Student: The target is a DUF1854 domain-containing protein from Pseudomonadota.

Target sequence: MTDWRLRESTQGKLALYKGEELVADRVMPVLAFPFSAPNESISIVDEYSKELAWLDRLDQLDAGSQAVVKDYLAVREFRPTVLRITSVSTYSTPSIWTLETDKGSCKFELPTDESIRRLGGSRLVLTHANGMQFIIEDLLALDARSRQILARFMA

Starting minibinder sequence: SEREAFEREFERARREHQRLHREAQDALRAAGGDEEAREELQELLLFLRRLAQLLDSIEFAFEASQ

This is the structural model for those sequences.
């Protein structure tokens, strides 16, 4: 439907084409509504955050481009990255946490202690009561308060 | 209900944002080589993207509290 096309490029970025013409080779997709509408309202931005293309829906792309965008987002955008835990409502579950993430500040409901899972090393996944997942890339790189809060919930 | 009222207002805001974003994109395409206009429109587009993400995080936080 659209003549925008996305291909893999070097350094973990994508290349944007209009038809067969390369427009830029260091672009990334950015979702406007990552939680409520992950398959629509997609901005393709360059390394200076300038919007080079806009997609109303992911399914407007050909199948190859859709796969490239989905693979990129699955690694980097589908799970908000936790930057800080600023507060918790209680130290027993269920607990409401206030998080700062790379997608903005939000409240997160931790339903049980089992919803904090270690993926190996210092990487954690937090699973919201509604099933949405948040990633802590490196527990040891978090600020002292965030680490103290996590230590209270982890065995 | 309060939940239904919130969901209606969220969807209204989302549709309004999508309309404004599309209009800004149309304006950017029409600006041609006017560099000052293009810079202003790119700043508007960046603002709209950040506003949408904020709106989405607010909706997510509301749903999480229900």
């Amino acid at each position: 439907m659209t003549d925008w096309r996305l291909r893999e490029s070097t350094q973990g970025k994508l290349a944007l084409y209009k038809g067969e013409e390369l427009v830029a080779d260091r672009v990334m997709p950015v979702l406007a509504f990552p939680f409520s509408a992950p398959n629509e309202s997609i901005s393709i931005v360059d390394e200076y955050s300038k919007e080079l293309a806009w997609l109303d829906r992911l399914d407007q792309l050909d199948a190859g481009s859709q796969a490239v965008v989905k693979d990129y987002l699955a690694v980097r955008e589908f799970r908000p990255t936790v930057l800080r835990i600023t507060s918790v409502s209680t130290y027993s579950t269920p607990s409401i946490w206030t998080l700062e993430t790379d997608k903005g500040s939000c409240k997160f409901e931790l339903p049980t202690d089992e919803s904090i899972r270690r993926l190996g090393g210092s990487r954690l996944v937090l699973t919201h009561a509604n099933g949405m997942q948040f990633i802590i890339e490196d527990l040891l790189a978090l600020d002292a308060r965030s680490r103290q809060i996590l230590a209270r919930f982890m065995a | 209900s309060e939940r239904e009222a919130f969901e209606r207002e969220f969807e209204r805001a989302r549709r309004e944002h999508q309309r404004l974003h599309r209009e800004a994109q149309d304006a950017l395409r029409a600006a041609g080589g006017d560099e000052e206009a293009r810079e202003e429109l790119q700043e508007l587009l960046l603002f709209l993207r950040r506003l949408a993400q904020l709106l989405d995080s607010i909706e997510f936080a509301f749903e999480a509290s229900q």

All structures and binding outcomes here are computed predictions, not measurements.

The first round changes the binder's A to M at position 64. Does that improve binding?

Tutor: Yes, it is a predicted improvement. On the binder's second helix, A64 rests against target H128, whereas methionine reaches target C106. Binder F60 also gains contact with target P80. A longer nonpolar side chain probably fills this space better. M64 joins the parent sequence, the best design so far.

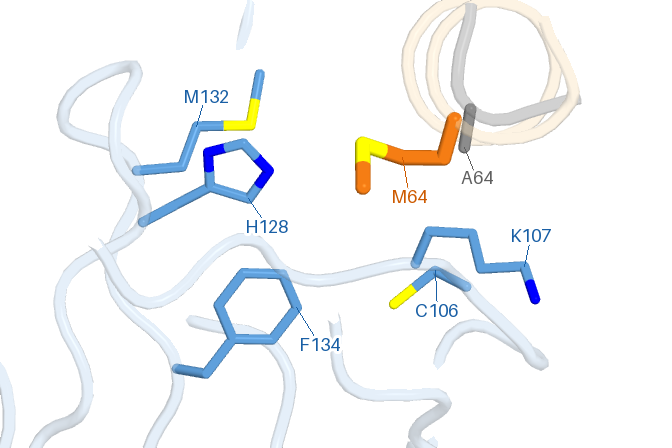
A to M at position 64 near target C106 and H128, with the old side chain gray, the new one orange and target residues blue. Only one of the repeated predictions is pictured each time, with dashes for its possible hydrogen bonds; only those that persist from model to model count as bonds in the text.

Student: With L to A at position 54 and E to Y at position 59, does it bind more tightly than the parent sequence?

Tutor: Yes, it is predicted to, and both mutations carry forward. Position 54 makes no lasting target contact either way. E59 only grazes target S36, while tyrosine packs against it. The ring's broad surface may explain the gain, though neither mutation is tested alone.

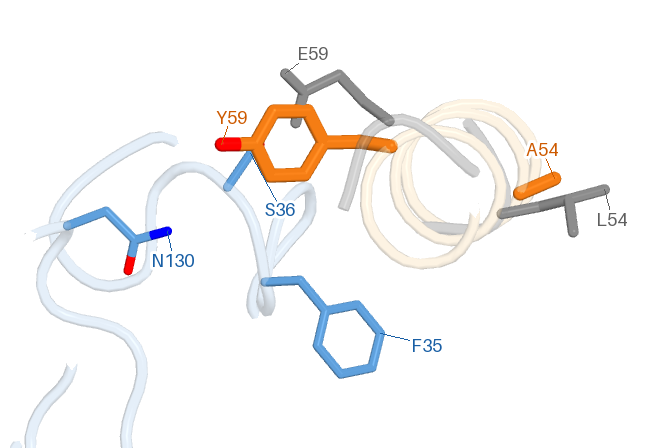
E to Y at position 59 and L to A at position 54, with target F35, S36 and N130.

Student: So if I introduce L to I at position 45 and D to F at position 56, does binding go down?

Tutor: Yes, predicted binding drops sharply. Binder L45 only brushes target E51, but binder D56 nestles against the target's F33, P34 and F35, hydrogen bonding to S36 and the backbone of F35 and S36. Phenylalanine cannot make those bonds. That is the likely cause, though the variant has no reliable bound structure to inspect.

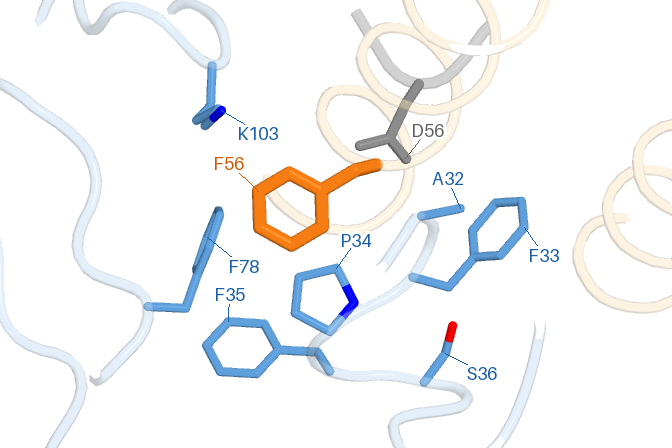
D to F at position 56, with the target loop from A32 to S36.

Student: Do F to I at position 10, Q to E at position 25 and M to K at position 64 compromise binding?

Tutor: Yes, the prediction is weaker. Position 10 loses target S36, and position 64 loses target C106. On the first helix, Q25 hydrogen bonds to target E51; glutamate touches target W54 but puts a negative charge beside E51. Repulsion and lost packing could both contribute.

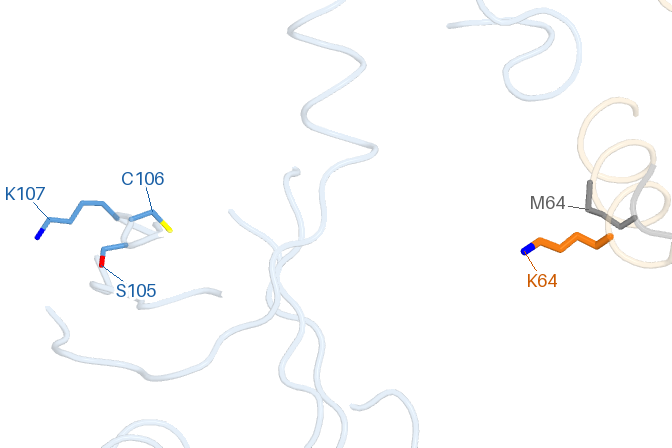
M to K at position 64, with target S105, C106 and K107.

Student: Is S to M at position 57 an improvement?

Tutor: No, predicted binding is neither better nor worse. Serine skims target F35 and methionine packs against it, but the extra contact brings no evident benefit. The parent sequence keeps S57.

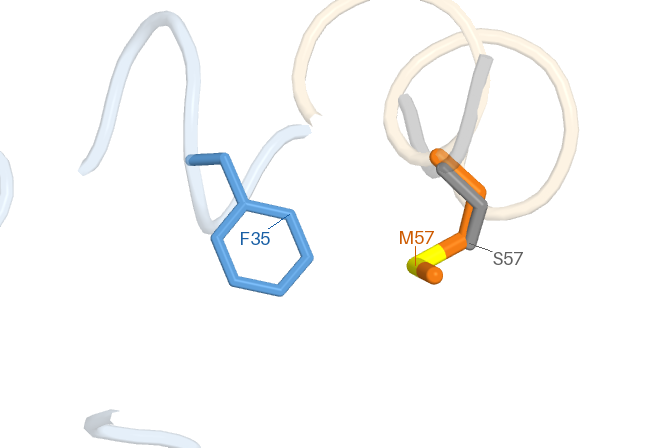
S to M at position 57, with target F35.

Student: Does L to W at position 55 make it bind more tightly?

Tutor: No, modelled binding is essentially unchanged, so L55 stays. Leucine has only glancing contact with target F33, and tryptophan finds no steady partner, so there seems little to gain or lose.

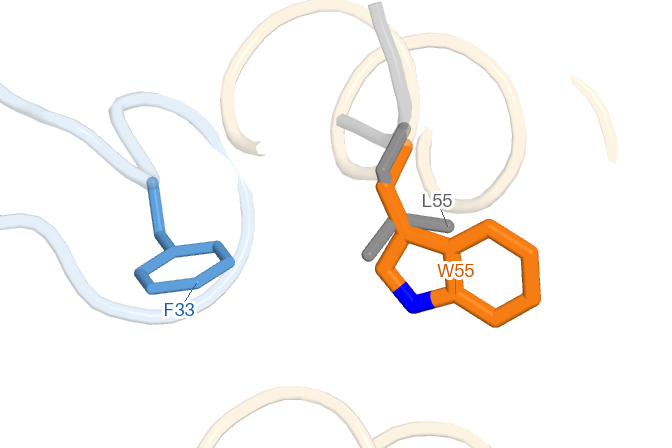
L to W at position 55, with target F33.

Student: If I introduce L to T at position 45, M to N at position 64 and Q to N at position 66, does binding go down?

Tutor: Yes, it is predicted to drop. Position 45 still grazes target E51, and the terminal position 66 stays off the interface. N64 loses methionine's contact with target C106, which fits a nonpolar preference there. However, binder R49 also loses its bond to the target S49 backbone, and binder F60 loses target K103.

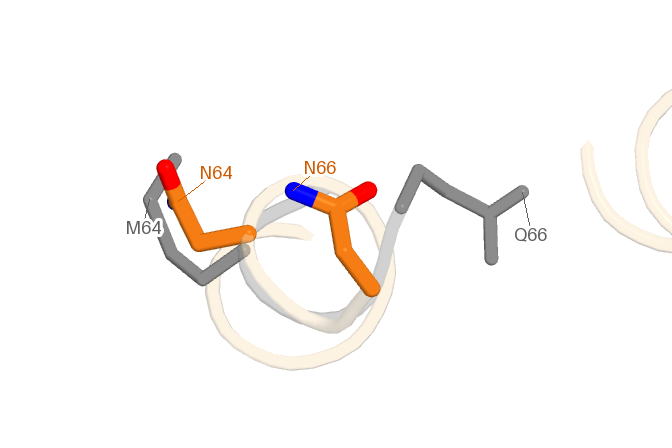
M to N at position 64 and Q to N at position 66, with no target residue near enough to draw.

Student: Do D to R at position 26 and A to N at position 61 compromise binding?

Tutor: No, the prediction matches the parent sequence, probably because neither position engages the target before or after. Binder M64 picks up target H128, but neither mutation is kept.

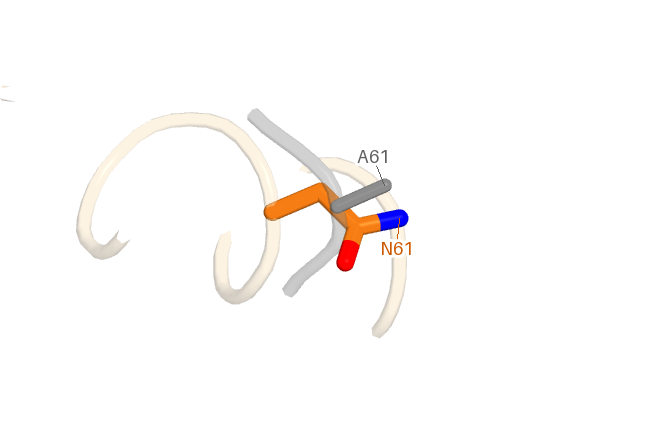
A to N at position 61, with no target residue near enough to draw.

Student: Does D to Y at position 56 improve binding?

Tutor: No, it is a large predicted regression, and the binder cannot be placed confidently on the target. This round isolates position 56. Aspartate's compact carboxylate suits the backbone amides of target F35 and S36, whereas a bulky ring presumably breaks those hydrogen bonds and crowds the loop.

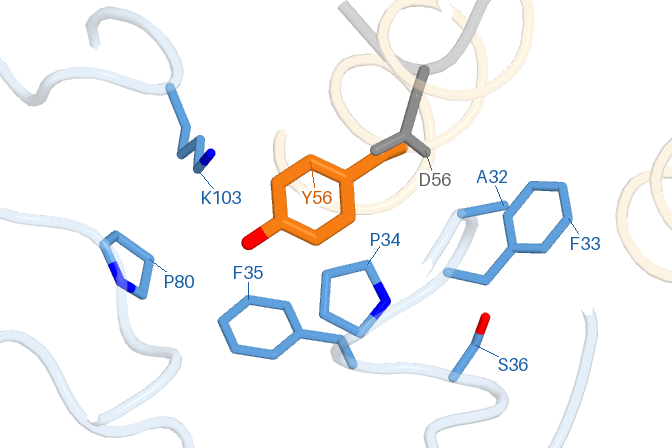
D to Y at position 56, with target A32 through S36, P80 and K103.

Student: With H to N at position 21, L to A at position 45 and R to Y at position 49, is binding tighter?

Tutor: No, it is predicted to be weaker. N21 keeps contact with target W54 but loses histidine's hydrogen bond to target E51. Y49 lies against target V30 and A32, giving up arginine's salt bridge to E51 and its bond to the target S49 backbone. Although binder A45 touches E51, packing apparently cannot replace those polar links.

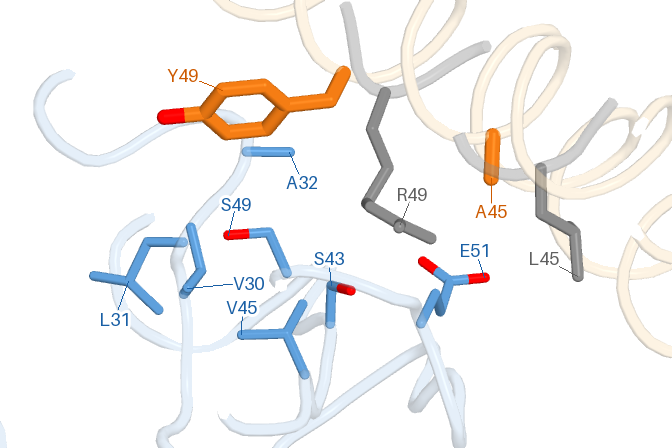
R to Y at position 49 and L to A at position 45, with target V30, A32, S49 and E51.

Student: If I introduce L to Y at position 28, Y to S at position 59 and F to I at position 60, does binding fall?

Tutor: Yes, it is expected to. Position 28 remains off the interface, while position 59 trades target S36 for F35. I60 keeps target F35 but loses phenylalanine's reach to P80, K103 and M132, and binder M64 leaves target C106. Removing both rings plausibly thins the packing at this end of the helix.

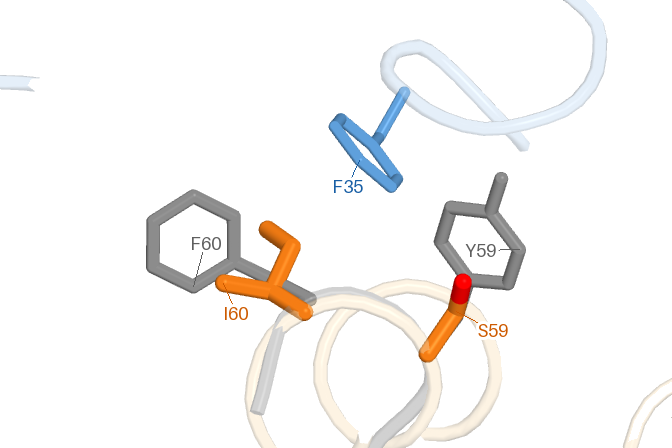
F to I at position 60 and Y to S at position 59, with target F35.

Student: Does F to M at position 10 compromise binding?

Tutor: No, it is level with the parent sequence in the prediction. Contact with target S36 becomes lighter, while binder R14 swaps a salt bridge with target E40 for a hydrogen bond to S36. The ring seems dispensable, though F10 stays.

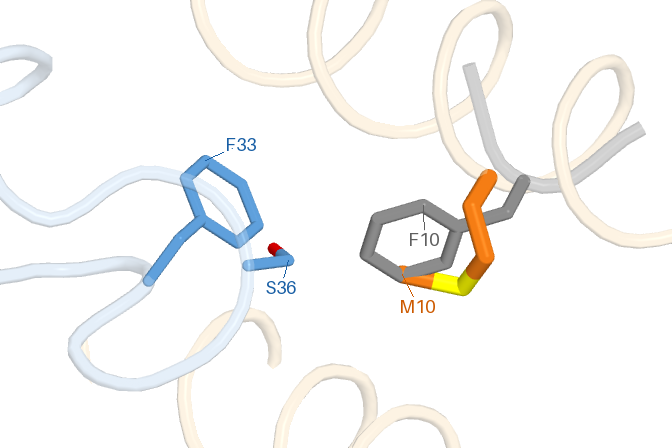
F to M at position 10, with target F33 and S36.

Student: Are F to L at position 10, Y to L at position 59 and F to Y at position 60 an improvement?

Tutor: No, predicted binding is far worse. L10 only skims target S36, and L59 loses it altogether. Y60 retains target F35 but not P80, K103 or M132. Its added hydroxyl may fit poorly where phenylalanine sits, but the mutations' effects cannot be separated.

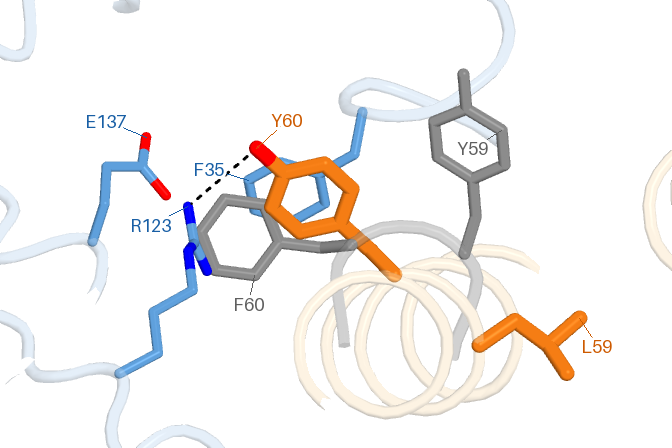
F to Y at position 60 and Y to L at position 59, with target F35, R123 and E137.

Student: With R to E at position 49, D to E at position 56 and Q to V at position 66, does it bind more tightly?

Tutor: No, modelled binding is weaker. Binder E56 preserves aspartate's hydrogen bonds to the target loop, and position 66 stays unengaged. E49, however, loses target S49 and E51, and binder Q42 lets go of target K50 and E51. Reversing the charge facing E51 is the likeliest cause, though a longer acid at 56 may also cost something.

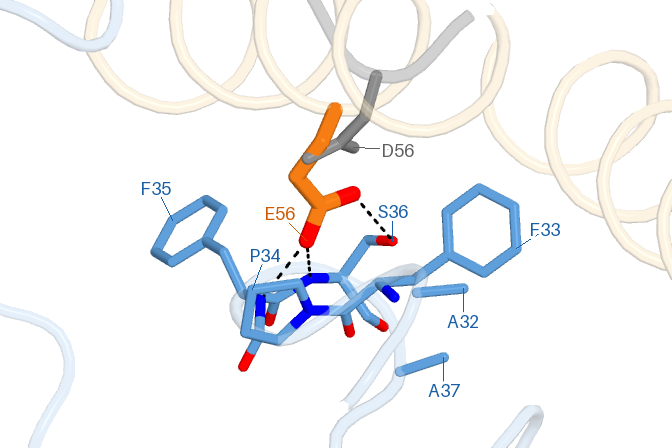
D to E at position 56, with target A32 through A37.

Student: So with R to E at position 49, Q to S at position 53 and L to I at position 55, does binding go down?

Tutor: Yes, it drops in the prediction. E49 again loses arginine's contacts. The shorter S53 gives up hydrogen bonds to the backbone of target L31 and A32. I55 sits more firmly against target F33, but that apparently does not compensate.

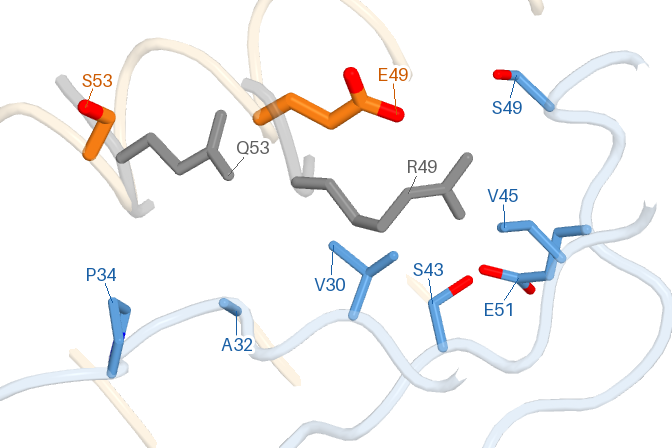
Q to S at position 53 and R to E at position 49, with target A32, S49 and E51.

Student: Does A to G at position 52 compromise binding?

Tutor: No, computed binding is about equal, and the mutation is not kept. Removing the methyl group loosens contact with target A32 and F33. Gains elsewhere, including a salt bridge from binder R15 to target E40, may offset that.

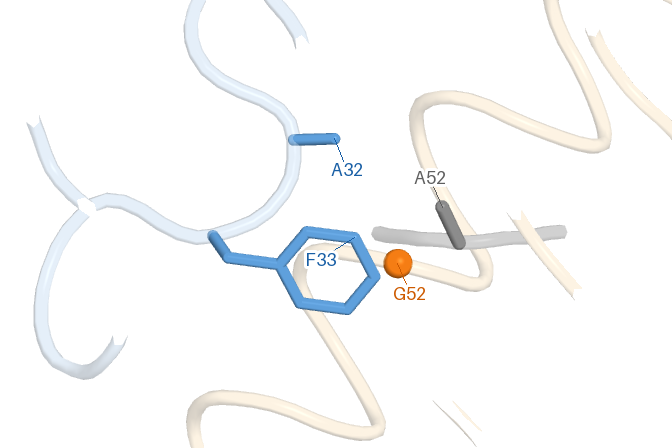
A to G at position 52, with target A32 and F33.

Student: Do E to A at position 23, Q to Y at position 25 and A to S at position 52 improve binding?

Tutor: Yes, they are predicted to, and all three enter the parent sequence. Position 23 has no steady target contact either way. Where Q25 hydrogen bonds to target E51, tyrosine lies along the target strand from E51 to W54 and bonds to the L52 backbone. Binder S52 keeps alanine's packing against target A32 and F33 and adds a bond to the A32 backbone, although binder Q53 loses A32. Either new hydroxyl-bearing side chain could account for the gain.

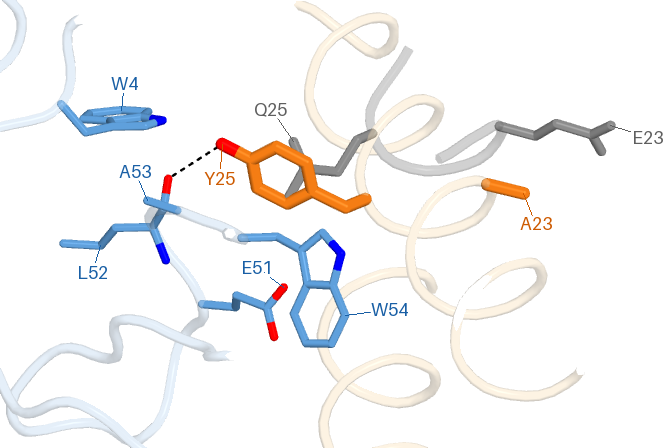
Q to Y at position 25 and E to A at position 23, with target W4 and E51 through W54.

Student: With Y to L at position 25 and R to F at position 49, is binding tighter than in that parent sequence?

Tutor: No, it is predicted to be much weaker. L25 keeps only target W54, losing the rest of the strand and the backbone bond. F49 settles against target V30, L31, A32 and S43 but forfeits arginine's bonds to target S49 and E51. Again, nonpolar contact seems a poor substitute.

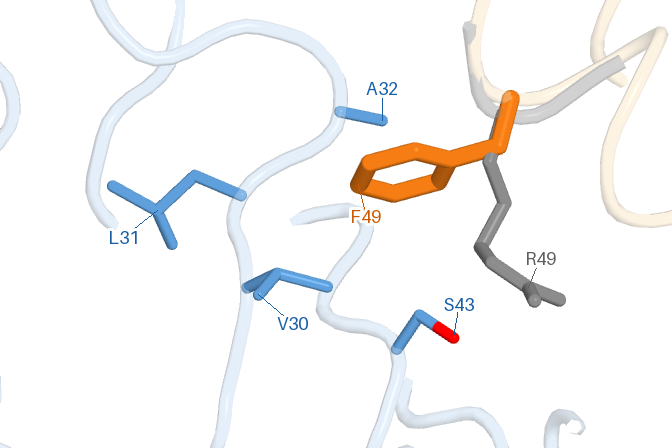
R to F at position 49, with target V30, L31, A32 and S43.

Student: Which design is best overall?

Tutor: The one from round 17, predicted to bind far better than the start. It carries A23, Y25, S52, A54, Y59 and M64.

Final sequence: SEREAFEREFERARREHQRLHRAAYDALRAAGGDEEAREELQELLLFLRRLSQALDSIYFAFEMSQ

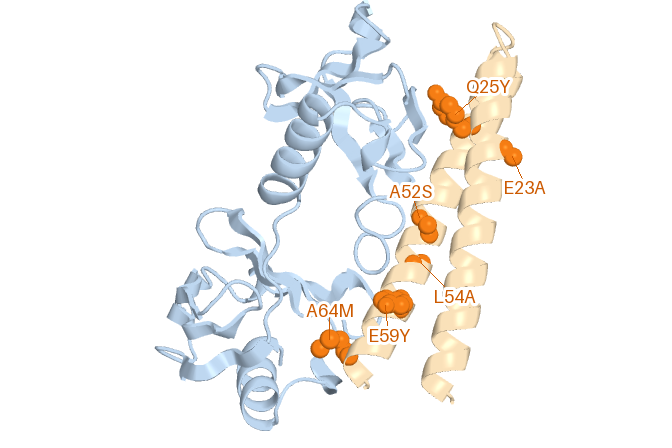
The whole final complex, with the target pale blue, the binder pale orange and side chains that differ from the start as orange spheres.

Student: What does this target want from a binder?

Tutor: At the target loop from A32 to S36, the predictions favor a compact acid at binder position 56, a small residue such as serine at 52, tyrosine at 59 and phenylalanine at 60. Around target E51, they favor arginine at binder position 49, a hydrogen-bonding histidine at 21, and tyrosine at 25 along the strand. Most of these preferences are inferred from combined mutations. Methionine at 64 helps on its own, though its contact with target C106 does not persist in the final model.

The predictions argue against aromatic rings at binder position 56, acids at 25 or 49, replacing Y59 and F60 together, and trading R49's salt bridge and backbone bond for packing alone.